# Side-chain substitutions in a minibinder against a bacterial AIG2-like protein

The target is a bacterial gamma-glutamylcyclotransferase AIG2-like domain-containing protein.

Target sequence: MTDNPETRLIVYGSLAPGGANAFMLAGLVGEWHQCRIRGHLGAYRGFKSFRYDPQGPEHPAWLLESAELPGVIPDLDDFEGEEYQRLIIPAQVNNRWVMAQVYEGQYVDEG

Starting minibinder: KLLEKVEGESDVNRRLRIAMYKAFKEFYKEEKDPEKREVLKLMIEMLEKGTIPIKVLRIYKRYIRPR

Folding the sequences together gives this model.
């Protein structure tokens, strides 16, 4: 199975459509899909913090597919900072699984 | 939409600069903290003058975006 996640980004927080930081991705030419991801969704200092777990509960999220994504990844990494780490996880779009990048939260508030 | 294109600006950077300009003008309308309003005004002026987006985003992250 060949899969190229470089052009796919999962967003579950403020970067999502309608979110406070959605402007970060508004300039990219691409397609948005609703998706589902498995893991644990919490918060850290007011921002959503997702941790991947293939046996965890499902959460709705958005998936951006854009050929321009690789060119902006360095700016996104800088914007997200050390509170997040980018990794590749499976996401379900309709009845299909795709591999896509996500910013996994490094920390979670106790609570 | 009335931002002039800057020489050497990529299409992606131009679209981002325009998106940031529109978003920050809306943030300015809603922001009540006078210090943040002044920072937003500076950020909007920087975008109008063609400052590259990452420089403005660093100001946004430090002074406007909650942590």
């Amino acid at each position: 199975m060949t899969d190229n996640p470089e052009t796919r980004l999962i967003v579950y927080g403020s970067l999502a459509p309608g979110g406070a930081n959605a402007f970060m991705l508004a300039g990219l030419v691409g397609e948005w899909h609703q998706c589902r991801i498995r893991g644990h969704l919490g918060a850290y200092r007011g921002f959503k913090s997702f941790r991947y777990d293939p046996q965890g509960p499902e959460h709705p999220a958005w998936l951006l597919e854009s050929a321009e994504l690789p060119g902006v990844i360095p700016d996104l990494d800088d914007f997200e900072g050390e509170e997040y780490q980018r990794l590749i996880i499976p996401a379900q779009v309709n009845n299909r699984w795709v591999m896509a990048q996500v910013y996994e939260g490094q920390y979670v508030d106790e609570g | 939409k009335l931002l002039e294109k800057v020489e050497g600006e990529s299409d992606v950077n131009r679209r981002l600069r325009i998106a940031m300009y529109k978003a920050f003008k809306e943030f300015y309308k809603e922001e009540k903290d006078p210090e943040k309003r002044e920072v937003l005004k500076l950020m909007i002026e920087m975008l109008e003058k063609g400052t590259i987006p990452i420089k403005v985003l660093r100001i946004y992250k430090r002074y406007i975006r909650p942590r």

All structures and outcomes here are computed rather than measured, and real binding may differ.

## The binder's surface and tail

The first variant, Glu35→Lys + Ile52→Leu, is a better predicted binder and becomes the working design. Neither position 35 in helix 2 nor loop position 52 holds a target contact before or after, so the contacts leave the gain unexplained.

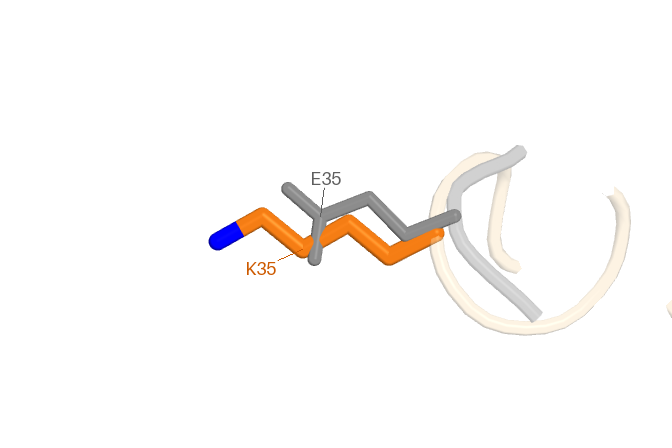
Glu35→Lys, with the old side chain gray and the new one orange; target residues, otherwise blue, are too distant to appear. These views use one predicted model apiece and draw its polar contacts as dashes; some don't hold up in repeat predictions, and the text doesn't count them.

Arg65→Phe + Pro66→Val, in the tail, leaves predicted binding about the same and is not kept. Phenylalanine still lies against target Phe47 and Phe79, but its ring cannot supply arginine's hydrogen bond to the Phe79 backbone.

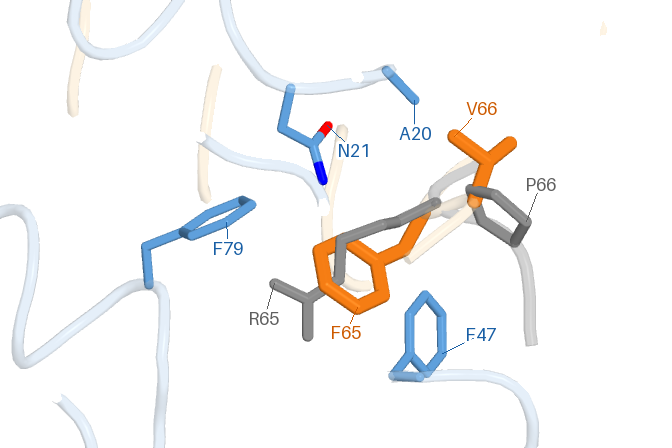
Arg65→Phe + Pro66→Val, with target Ala20, Asn21, Phe47 and Phe79.

## Helices 1 and 3

Asn13→Lys + Glu30→Lys, both in helix 1, gives a better predicted binder and is carried forward. Asn13 has no lasting partner, whereas the longer, positive lysine forms a salt bridge with target Asp75. Position 30 stays off the interface, making the bridge a plausible cause, though it is not tested alone.

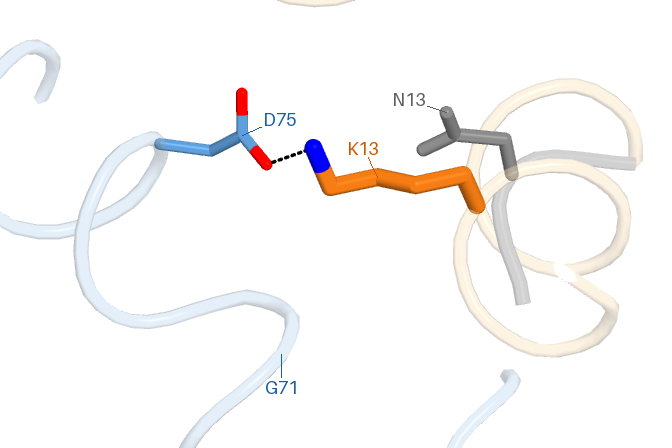
Asn13→Lys, with target Gly71 and Asp75.

Glu7→Lys + Leu57→His is a far poorer predicted binder. In the working design, loop residue Glu7 has no steady contact, while Leu57 in helix 3 rests on the hydrophobic patch of target Phe23, Met24 and Phe79. The variant cannot be placed reliably, so its contacts are unknown.

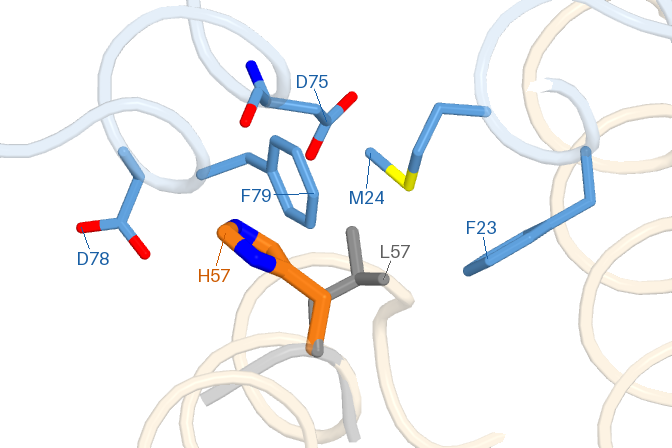
Leu57→His, with target Phe23, Met24, Asp75, Asp78 and Phe79.

With Lys13→Asn + Arg58→Lys + Arg67→Pro, the design is a poorer predicted binder. The bridge to target Asp75 disappears, and Lys58, though still positive, fails to reproduce arginine's bridge to target Asp78. Position 67 only grazes the target either way, so the lost charge pairs are the likelier explanation.

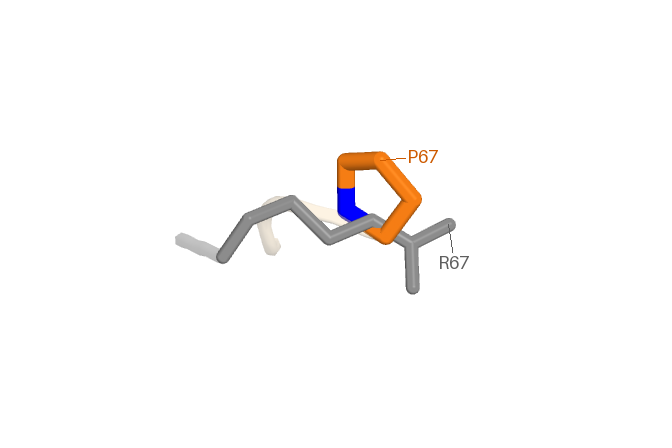
Arg67→Pro, with the old binder overlaid on the new pose and no target residue in range.

Arg14→Phe + Leu57→His yields a much poorer predicted binder, with no trustworthy placement. Arg14 in helix 1 has no stable target contact to lose. Suspicion falls on the histidine shared with the earlier variant, but neither pairing separates it from its companion substitution.

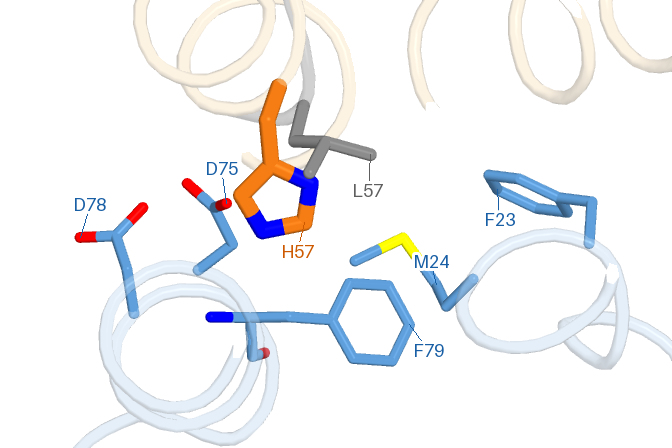
Leu57→His beside target Phe23, Met24, Asp75, Asp78 and Phe79.

## Around the target's phenylalanines

Phe24→Tyr + Arg65→Ala is a far poorer predicted binder. Tyrosine preserves helix 1's contact with target Phe23, while alanine gives up the tail's hold on target Asn21, Phe47 and Phe79. Either that loss or the added hydroxyl near a hydrophobic surface could contribute.

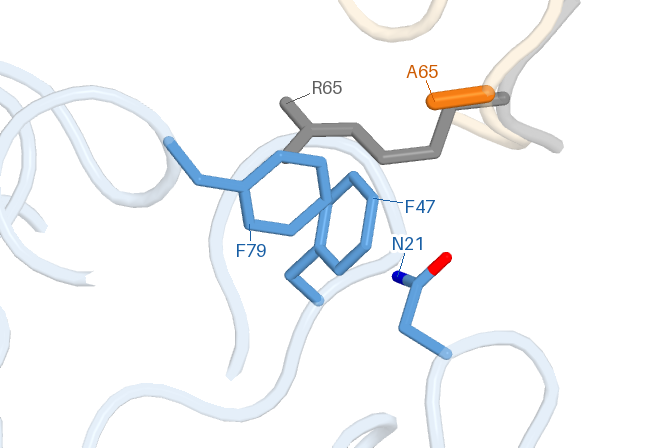
Arg65→Ala, with target Asn21, Phe47 and Phe79.

Arg65→Pro + Pro66→Gly makes a poorer predicted binder. Proline loses the same tail contacts, and glycine probably loosens the backbone. A new salt bridge from binder Arg67 to target Glu80 apparently does not compensate.

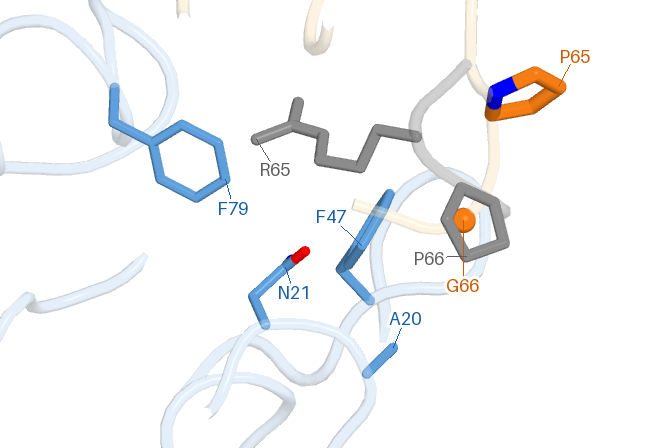
Arg65→Pro + Pro66→Gly, with target Ala20, Asn21, Phe47 and Phe79.

## Near target Gly27 and the acidic residues

For Leu16→Asn + Arg58→Tyr, the result is a poorer predicted binder. In helix 1, Asn16 trades leucine's packing against target Met24 and Asp75 for a hydrogen bond to the target Gly27 backbone. Uncharged Tyr58 drops the bridge to target Asp78. The new bond seems insufficient to offset these losses.

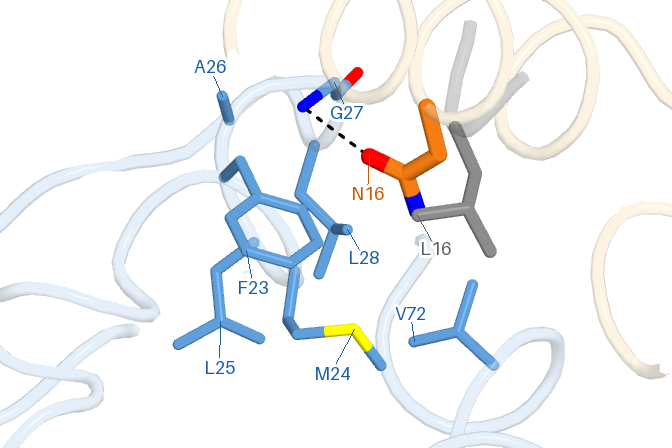
Leu16→Asn, with target Phe23 through Leu28 and Val72.

Arg15→Glu + Lys61→Ile is a much poorer predicted binder, and its position on the target is uncertain. Arg15 normally pairs with target Glu68 and bonds to the Gly27 backbone, while binder Lys61 bonds to the backbone of target Phe79. Neither replacement side chain can donate those hydrogen bonds, and glutamate would be expected to repel Glu68.

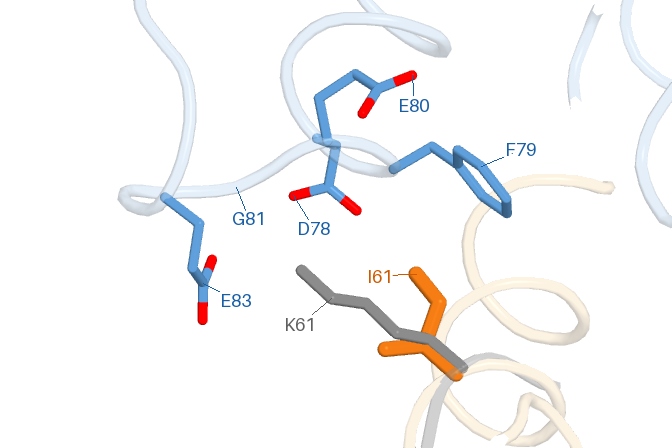
Lys61→Ile, with target Asp78 through Gly81 and Glu83.

Leu16→Lys + Ala19→Ser + Arg65→Met produces a poorer predicted binder. Lys16 gains a salt bridge with target Asp75, and Ser19 bonds to the target Phe23 backbone. However, position 16 leaves target Met24, and Met65 cannot hydrogen-bond to target Phe79. Added polar contacts need not repay lost hydrophobic packing, perhaps because polar groups must shed water first.

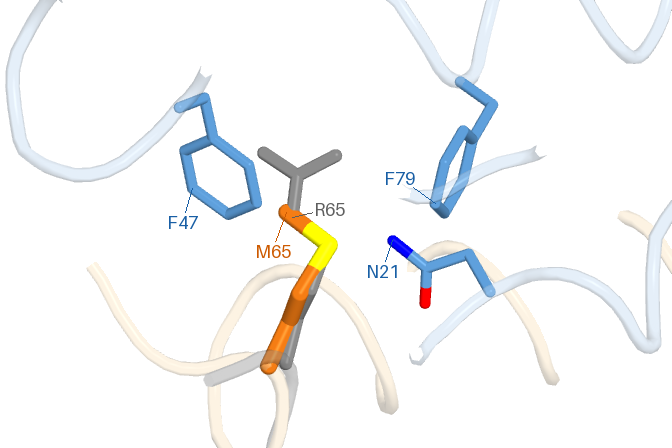
Arg65→Met, with target Asn21, Phe47 and Phe79.

## Helix packing and the tail

Leu16→Phe + Ile54→Val + Arg67→Met is a poorer predicted binder. Met67 settles against target Arg45, Phe47, Glu83 and Tyr84. Meanwhile, Phe16 keeps target Met24 but loses Asp75, and the shorter Val54 in helix 3 only brushes target Asp78. Fit along the helices may matter more than extra packing at the tip.

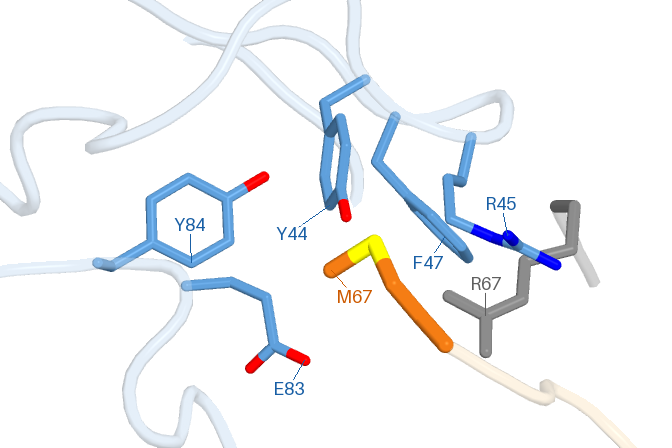
Arg67→Met, with the old binder overlaid on the new pose, beside target Tyr44, Arg45, Phe47, Glu83 and Tyr84.

Combining Ala23→Thr + Phe27→Asp + Ile54→Thr gives a poorer predicted binder. Thr23 still meets target Phe23, and Thr54 adds a hydrogen bond to target Asp75. Asp27, however, loses the aromatic contact with target Phe23, a plausible cost alongside binder Arg65's lost hydrogen bond.

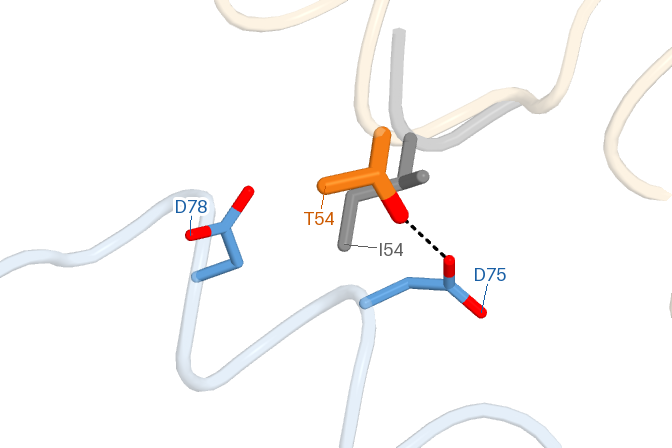
Ile54→Thr, with target Asp75 and Asp78.

Lys35→Glu + Lys55→Glu + Pro66→Gly is a comparable predicted binder, so the working design stands. None of these positions has a firm target contact before or after. Elsewhere, binder Arg67 gains a bridge to target Glu83 as binder Arg65 leaves target Asn21.

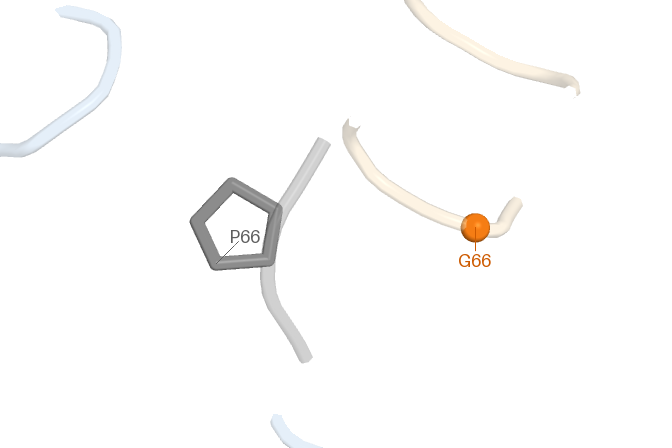
Pro66→Gly, with the old binder overlaid on the new pose and no target residue nearby.

## Facing target Phe23, Met24 and Phe79

Met20→Phe + Lys61→Asn makes a far poorer predicted binder. Phe20 reaches target Met24 as well as Phe23, but binder Leu16 loses its own contact with Met24. The shorter Asn61 still touches target Phe79 without bonding to its backbone. Either crowding in helix 1 or reduced reach from helix 3 could be responsible.

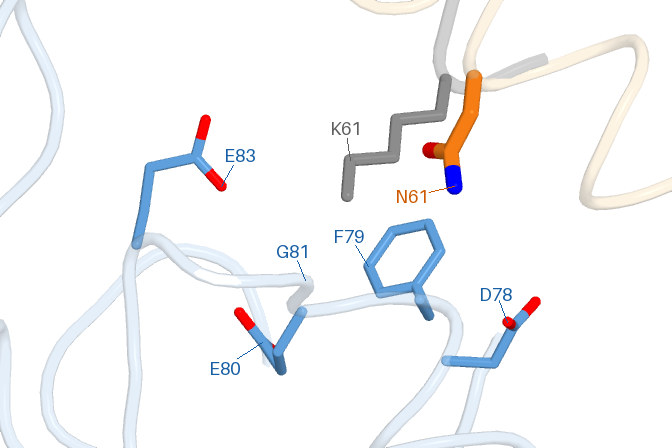
Lys61→Asn, with target Asp78 through Gly81 and Glu83.

With Ala19→Val + Arg58→Asn, the design is a much poorer predicted binder. Valine adds bulk without gaining a firm contact, and its branched shape suits a helix less well than alanine does. Asn58 loses the bridge to target Asp78. The two effects cannot be separated.

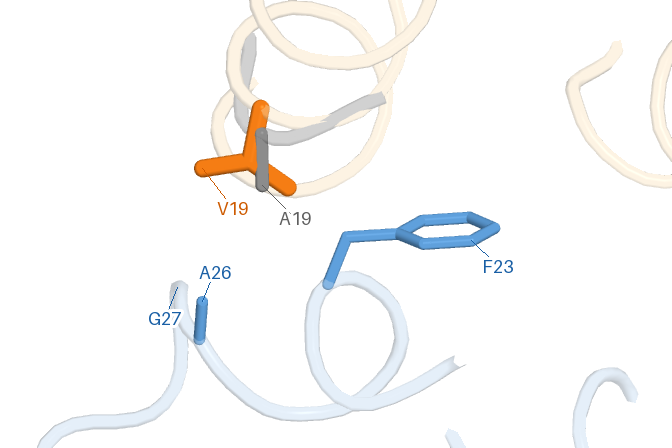
Ala19→Val, with target Phe23, Ala26 and Gly27.

Leu47→Ala + Leu57→His + Arg65→Ala is a better predicted binder and becomes the working design. His57 retains leucine's contacts with target Phe23, Met24 and Phe79, and its polar ring adds a hydrogen bond to target Asn21. Ala65 surrenders its tail contacts, and position 47 in helix 2 stays off the interface.

The binder also shifts. Its Val12 and Met20 gain packing against target Leu28 and Met24, respectively, while its Tyr60 loses a bond to target Asn21 and its Arg58 the bridge to target Asp78. His57 and Ala65 both appeared in far poorer variants, so context evidently matters. Ala47 or the released tail may let the helices settle differently, but no variant isolates this.

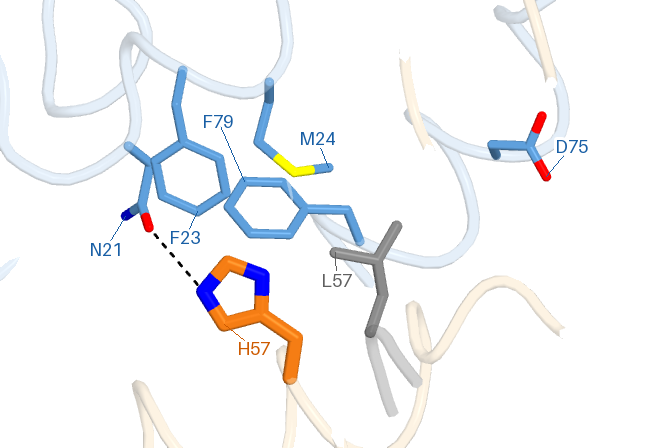
Leu57→His, with target Asn21, Phe23, Met24, Asp75 and Phe79.

Ala23→Ile + Lys61→Tyr is a far poorer predicted binder, with no dependable bound arrangement. In the working design, Ala23 sits against target Phe23, and Lys61 lies along target Phe47 and Phe79. The bulkier replacements may not fit there.

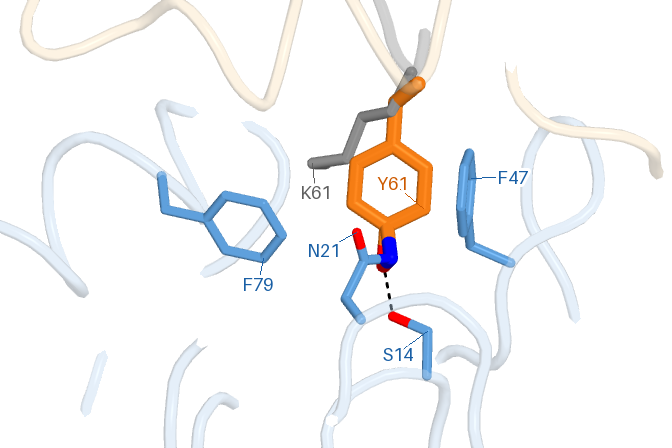
Lys61→Tyr, with target Ser14, Asn21, Phe47 and Phe79.

## The whole interface

The best design carries Asn13→Lys + Glu30→Lys + Glu35→Lys + Leu47→Ala + Ile52→Leu + Leu57→His + Arg65→Ala. It is a far better predicted binder than the start, with a confidently modelled interface.

Final sequence: KLLEKVEGESDVKRRLRIAMYKAFKEFYKKEKDPKKREVLKLMIEMAEKGTLPIKVHRIYKRYIAPR

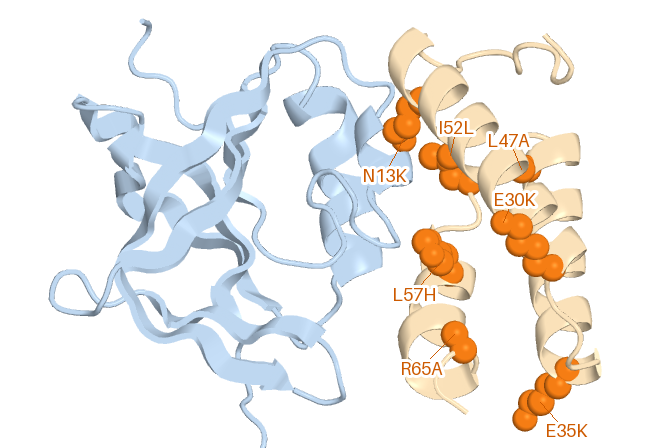
The final complex, with the target pale blue, the binder pale orange and side chains that differ from the start as orange spheres.

The predictions favor hydrophobic cover over target Phe23 and Met24, supplied by binder Leu16, Met20, Phe24 and Phe27, with small residues at 19 and 23. Binder position 57 needs to pack on the same patch. Histidine there also bonds to target Asn21, but is favored only alongside binder Ala47 and Ala65 among the combinations tried.

Around this patch, they favor long, positive side chains facing acids: binder Lys13, Arg15 and Arg58 pair with target Asp75, Glu68 and Glu83, respectively. Binder Ile54 and Lys61 cover target Phe79, while binder Arg62 reaches target Phe47 and the Tyr44 backbone.

They disfavor variants that reverse the charge at binder position 15, replace Leu16, Arg58 or Lys61, enlarge Ala19 or Ala23, or put an acid at 27, even when new contacts appear elsewhere. Each of these cautions rests on combined substitutions.